Designing a nanobody against PqqD

How does a binder cover greasy side chains when charged ones lie all around them? That is the problem at this site on PqqD, a pyrroloquinoline quinone biosynthesis protein from the Terrabacteria group, where arginines and acidic residues border nonpolar stretches of helix and strand. Every structure and effect here is computed, and none has been confirmed by experiment.

The target: MGWTRSSTPRLARGVRLRWDPGRGRHLLLLPERVVVLNETAGAILELCDGERPVSDVVREMEARYGARGIESDVLEFLERMNEEGWIT

The starting nanobody: QVQLQESGGGLVQAGDSLRLSCTTSGSSFSEFIMGWFRQAPGEEREFGASITGGGRTNYADSVKGRFTISRDNAKNTVYLQMNSLKAEDTAVYYCAAEKLNIRVAEPGYDYWGQGTQVTVSS

Predicted starting complex, target first:
Amino acid sequence: MGWTRSSTPRLARGVRLRWDPGRGRHLLLLPERVVVLNETAGAILELCDGERPVSDVVREMEARYGARGIESDVLEFLERMNEEGWIT
Amino acid sequence: QVQLQESGGGLVQAGDSLRLSCTTSGSSFSEFIMGWFRQAPGEEREFGASITGGGRTNYADSVKGRFTISRDNAKNTVYLQMNSLKAEDTAVYYCAAEKLNIRVAEPGYDYWGQGTQVTVSS
């Protein structure tokens, strides 16, 4: 949709990320509800700081999870998060 | 498909150590996030520890410092070393695997073992 490897995503206003050790998951705190995130969703959103380009997010995810060739998956994830209004 | 088999559970005394193993079948073990969960009688299943394909670990506060998760990719095996066991660690321990699925946000440990009982007597 407009996301590229040079984009610098960040959480949308009013959206926060919190680690929940009881669940072993990140929680996405929205104005009216909480979403429990899977492992990789939490990791990607933790890296979305408004300064880090997607290419660096991809590199960190590849190192962290022992994966290769995930750029298109990360871009698709970011598009879905933007459609939900959770990142900008 | 992935099959998970836990082993190493048993009855031990408080203060003892125990090591659980979970062997996986199938290819791509290094692509899975492996986790250990536990469920005491009458309680919900709770997170214990996890380890990524790259070796990064996470722990629940209740076990941090006492439990160590590790993996041996050559043996397709994840371990949970449990030290300084307490009666409240009594539970069925489950191995779980989450395939890397970057396109979705929702929780999805996709594969679960049958569980191994750990009983800690005082």

Numbering runs sequentially along each chain, with no antibody scheme. All swaps are in the binder: position 33 lies in CDR1, 52 to 56 in CDR2, and 98 to 110 in CDR3. Each design is compared with the reference, the best design so far, which is initially the starting nanobody.

1. Do R103A and Y109H reduce affinity? No, they are predicted to raise it, and this design becomes the reference. Arg103 forms salt bridges with the target's Asp73 and Glu76; Ala103 still touches Glu76, and its backbone hydrogen-bonds to the target's Arg80. His109 gives up tyrosine's contact with target Arg25, which now pairs with binder Asp110. The original salt bridges appear dispensable, perhaps because exposed charges are already well served by water.

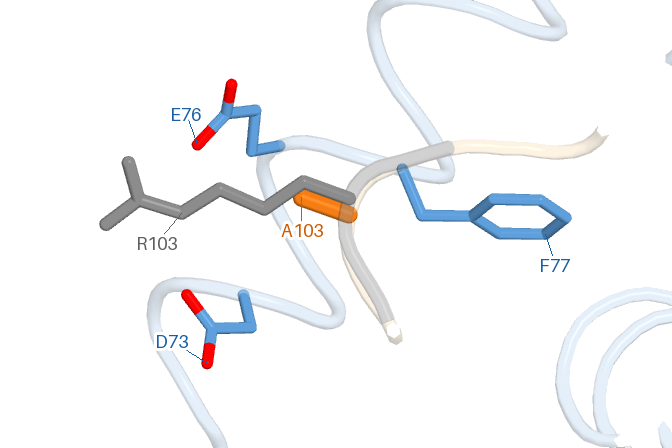
R103A beside the target's Asp73, Glu76 and Phe77, with the old side chain gray, the new one orange and target residues blue. Here and below, any dashes link polar atoms that lie close in one sampled model; the text goes by what most predictions agree on, which may be fewer bonds.

2. Are T52P and R56Y tolerated without loss of affinity? Yes, predicted affinity even improves, and both are carried forward. Pro52 loses threonine's hydrogen bond to the target's Arg64 backbone but stays against its Tyr65. Tyr56 gives up a salt bridge with target Glu60, yet lies against Arg64 without arginine's like charge. Relief of that repulsion may contribute.

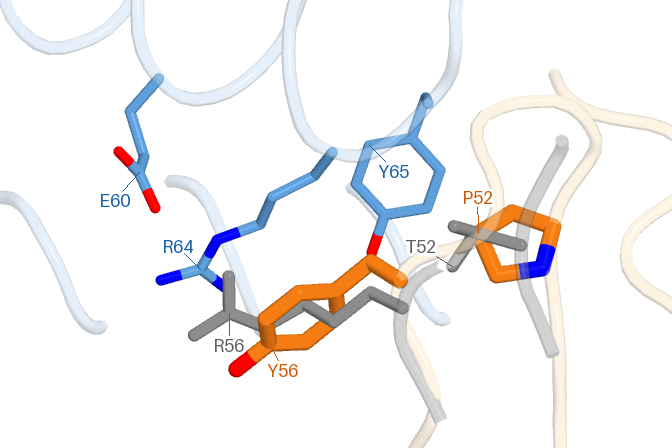
T52P and R56Y with the target's Glu60, Arg64 and Tyr65.

3. If we introduce G54D and L100K, should we expect improvement? No, expect a steep decline, so the reference stands. Asp54 loses glycine's backbone hydrogen bond with target Tyr65 and finds no steady partner. Leu100 rests against the target's Thr40 and Tyr65, whereas Lys100 only hydrogen-bonds to the Tyr65 backbone. Trading nonpolar contact for charge is a plausible cost.

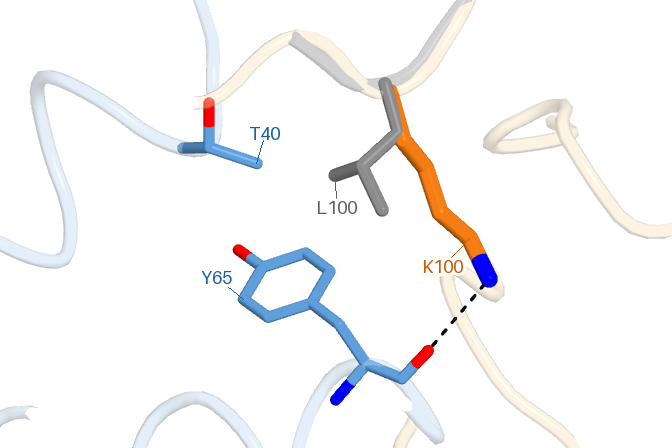
L100K with the target's Thr40 and Tyr65.

4. Do Y56H and E98G help, hurt or change nothing? They hurt badly in the prediction and are dropped. His56 still meets the target's Arg64, but Gly98 cannot make glutamate's salt bridge with its Arg25. Binder Ile102 also shifts from target Thr40 and Val74 toward Phe77. The missing bridge is a likely suspect, though the smaller ring may matter too.

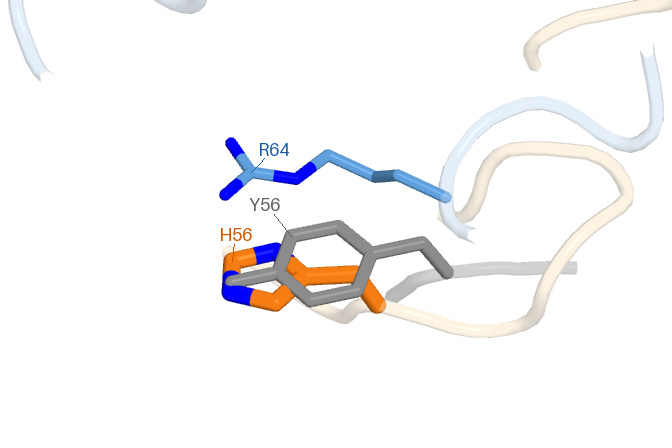
Y56H with the target's Arg64.

5. Do N101S and P107G weaken binding? Yes, they are predicted to, and we keep the reference. Ser101 preserves the backbone hydrogen bond to target Thr40. Proline's ring lies against the target's Arg25, Val36 and Leu37, which Gly107 only grazes, and binder Asp110 loses its bridge to Arg25. The loop may be less well seated.

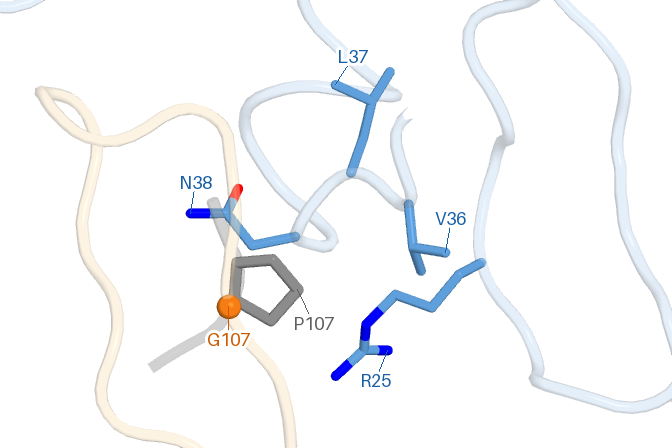
P107G with the target's Arg25, Val36, Leu37 and Asn38.

6. Can the binder take I33L and G54A without losing affinity? Yes, and modelled affinity rises, giving a new reference. Leu33 keeps isoleucine's contact with target Glu39 but leaves Tyr65, and Ala54 loses the backbone hydrogen bond to Tyr65. Any gain seems indirect: binder Tyr56 now reaches the target's Ala63 and makes a backbone hydrogen bond with Arg64.

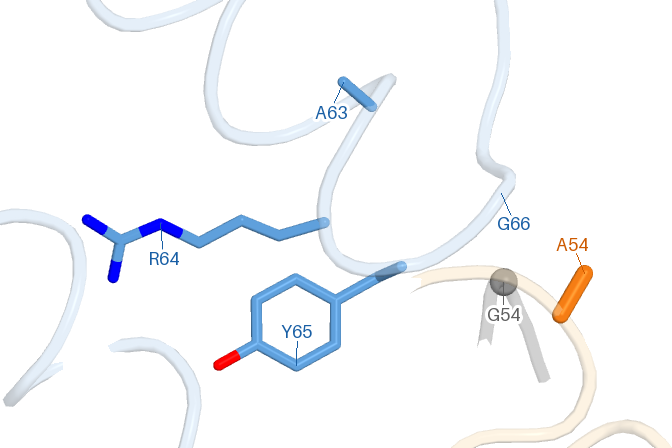
G54A with the target's Ala63, Arg64, Tyr65 and Gly66.

7. Should we expect a better binder from E98D and A103F? No, expect a much weaker one; neither swap is kept. The shorter Asp98 retains the bridge to target Arg25 but loses glutamate's hydrogen bond to the Glu39 backbone. Phe103 touches target Asp73 just as alanine does, adding bulk without new partners. These small contact changes hardly explain so large a fall.

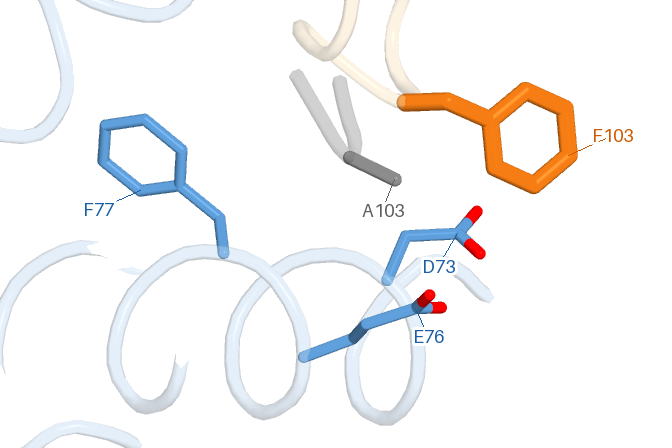
A103F with the target's Asp73, Glu76 and Phe77.

8. How would you rate Y56N with E106M? The pair is predicted to hurt severely and is discarded. In the reference, Tyr56 covers the target's Ala63 and Arg64, and the Glu106 backbone hydrogen-bonds to its Asn38. The new complex cannot be placed with confidence, so we cannot read its contacts or assign blame.

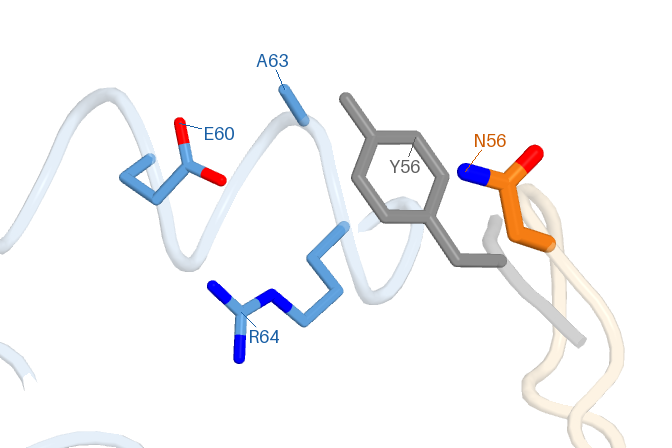
Y56N with the target's Glu60, Ala63 and Arg64.

9. Do A54I and E98D lower affinity? Yes, the prediction is weaker binding, and the reference stays. Where alanine only brushes the target, Ile54 contacts its Gly66 and forms a backbone hydrogen bond there. Asp98 again holds target Arg25, but now sits near Glu39's like charge without bonding to its backbone. Both aspartate designs decline, suggesting that glutamate's reach matters.

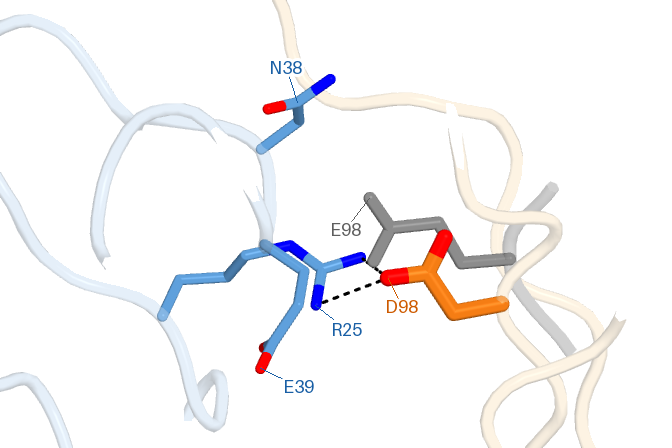
E98D with the target's Arg25, Asn38 and Glu39.

10. Does affinity survive L33I and P52L? No, much is lost in the model, and we drop both. Ile33 touches target Glu39 as leucine does, while Leu52 adds the target's Arg64 to proline's contact with Tyr65. Farther away, binder framework residue Phe37 leaves target Arg23 and Gly24. The larger residue at 52 may shift the whole binder.

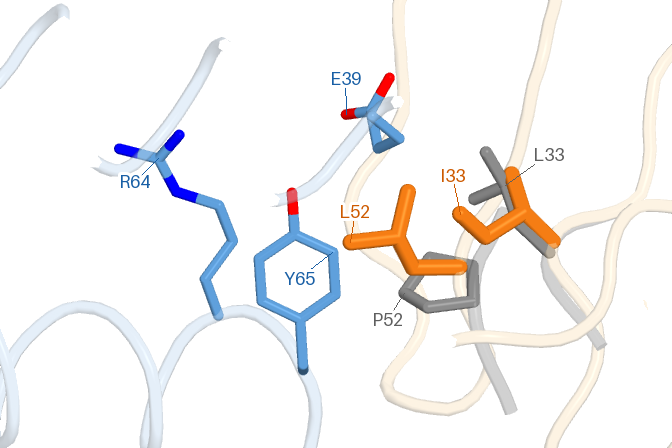
P52L and L33I with the target's Glu39, Arg64 and Tyr65.

11. Would A105F and P107G improve the binder? No, expect no meaningful change, so the reference holds. Ala105 touches target Met81, while Phe105 also reaches Val35, Leu37, Phe77 and Trp86, a nonpolar pocket that should suit a ring. Gly107 loses proline's contact with target Val36. The effects may cancel, or both may be small.

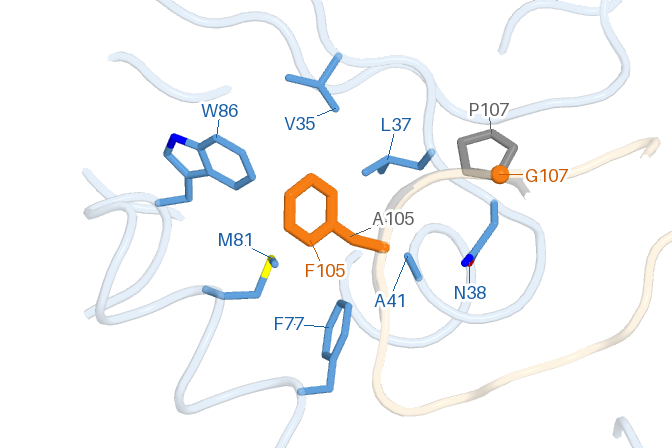
A105F and P107G with the target's Val35, Leu37, Asn38, Ala41, Phe77, Met81 and Trp86.

12. Are P107G and H109F helpful, harmful or neutral? Helpful, by prediction, and this becomes the reference. Gly107 replaces proline's side-chain contact with target Val36 with a backbone hydrogen bond. Phe109 lies against target Arg25, where histidine has no steady contact, and aromatic rings suit arginine's flat, charged end. Given its earlier showings, glycine's value seems to depend on its neighbours.

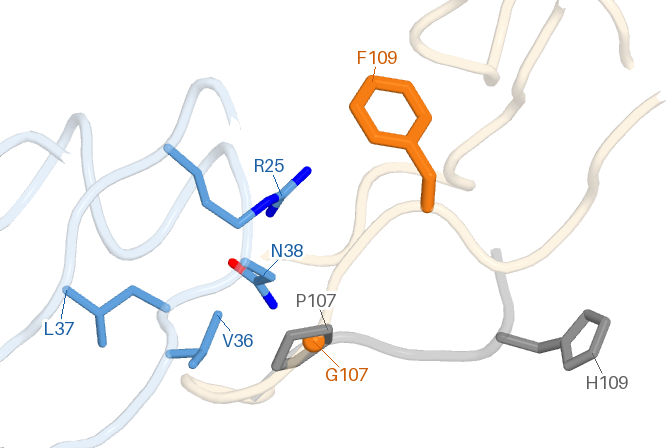
P107G and H109F with the target's Arg25, Val36, Leu37 and Asn38.

13. Do N101S and V104L cost affinity? No, computed affinity rises, and both join the reference. Ser101 keeps the backbone hydrogen bond to target Thr40 but drops the one to Asn38, while Leu104 bonds to Asn38 as valine does. Binder Ile102 now reaches target Ile44, and binder Ala105 gains another bond to Asn38, so the loop may settle more snugly.

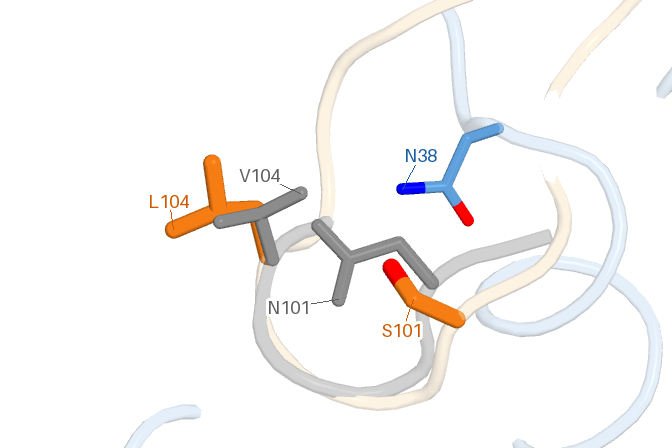
V104L and N101S with the target's Asn38.

14. Are L33P and G55F tolerated? No, predicted affinity falls sharply, and the reference is unchanged. Pro33 still touches target Glu39, and Phe55, like glycine, only skims Arg64. Binder Tyr56 loses target Ala63, and binder Ile102 loses Ile44. Both swaps restrict backbone geometry, which could disturb the loops.

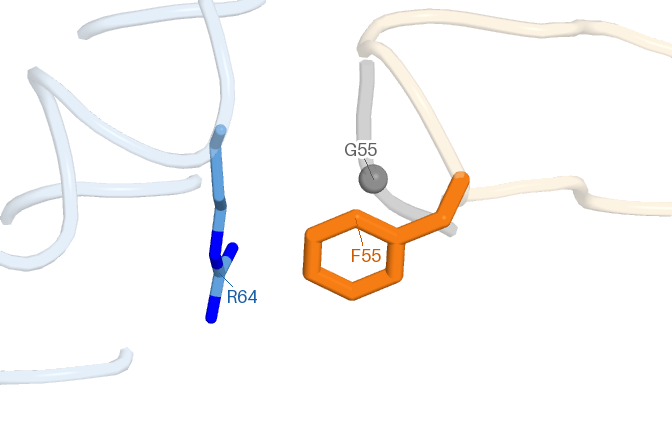
G55F with the target's Arg64, the old binder laid onto the new pose.

15. With S101T and A105G, should we expect a gain? No, expect a large loss; both are set aside. Thr101 keeps serine's backbone bond to target Thr40. Gly105 loses alanine's contact with target Met81 and its hydrogen bonds to Asn38. Even a methyl group may help hold this stretch in place, though threonine could share the blame.

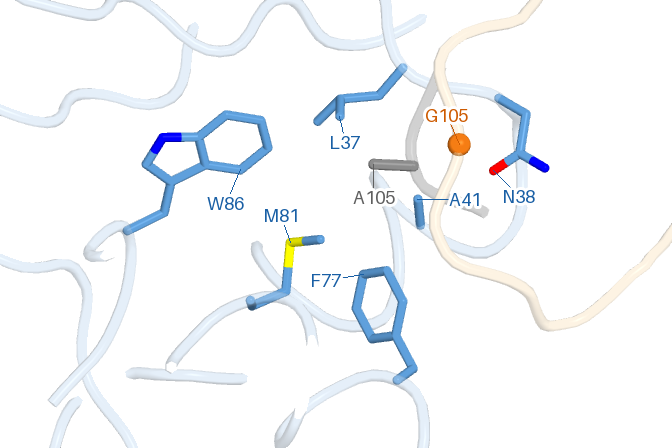
A105G with the target's Leu37, Asn38, Ala41, Phe77, Met81 and Trp86.

16. What is the verdict on S101H and A105L? They hurt greatly in the model, and neither is kept. His101 retains the backbone bond to target Thr40, and Leu105 fills the pocket that phenylalanine reaches, keeping one of alanine's bonds to Asn38. However, binder Leu100 leaves Thr40, and binder Glu98 loses the target's Glu39 backbone. Since phenylalanine's design holds level, bulk at 105 is not clearly the culprit.

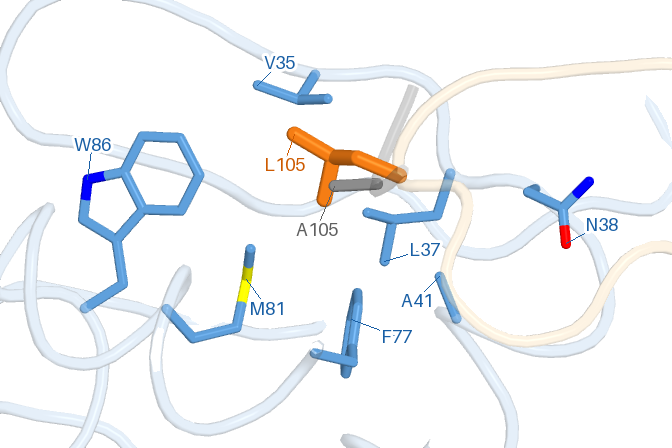
A105L with the target's Val35, Leu37, Asn38, Ala41, Phe77, Met81 and Trp86.

The best overall is design 13, with a confidently modelled interface and far better predicted binding than the start. It carries I33L, T52P, G54A, R56Y, N101S, R103A, V104L, P107G and Y109F.

Its sequence: QVQLQESGGGLVQAGDSLRLSCTTSGSSFSEFLMGWFRQAPGEEREFGASIPGAGYTNYADSVKGRFTISRDNAKNTVYLQMNSLKAEDTAVYYCAAEKLSIALAEGGFDYWGQGTQVTVSS

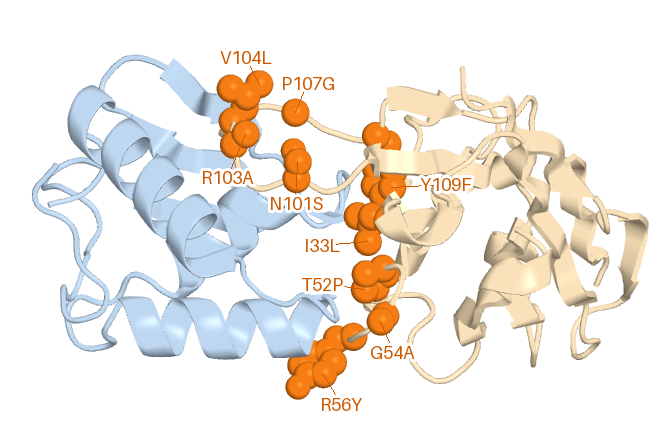
The final complex, target pale blue and binder pale orange, with side chains that differ from the start as orange spheres.

So what does this target want? Because swaps come in pairs, individual preferences remain inferences. The predictions favor a CDR3 that sets nonpolar Leu100 against the target's Thr40 and Tyr65, and Ile102 among its Ile44, Ile70, Val74 and Phe77. Backbone hydrogen bonds from binder Ser101, Leu104, Ala105 and Gly107 hold the target's Thr40, Asn38 and Val36. Alanine suffices at binder positions 103 and 105.

The target's arginines are best met by aromatic or acidic partners: Tyr56 at Arg64, Phe109 and Glu98 at Arg25, and framework Phe47 at Arg23. The predictions also favor binder Leu33 beside target Glu39, and compact Pro52 and Ala54 near its Tyr65.

They argue against shortening Glu98, replacing the tyrosine at 56, adding charge at 54 and 100, adding bulk at 52 and 55, or stripping 105 to glycine. Extra contacts alone do not ensure better predicted binding, so judge each swap by what happens across the whole interface.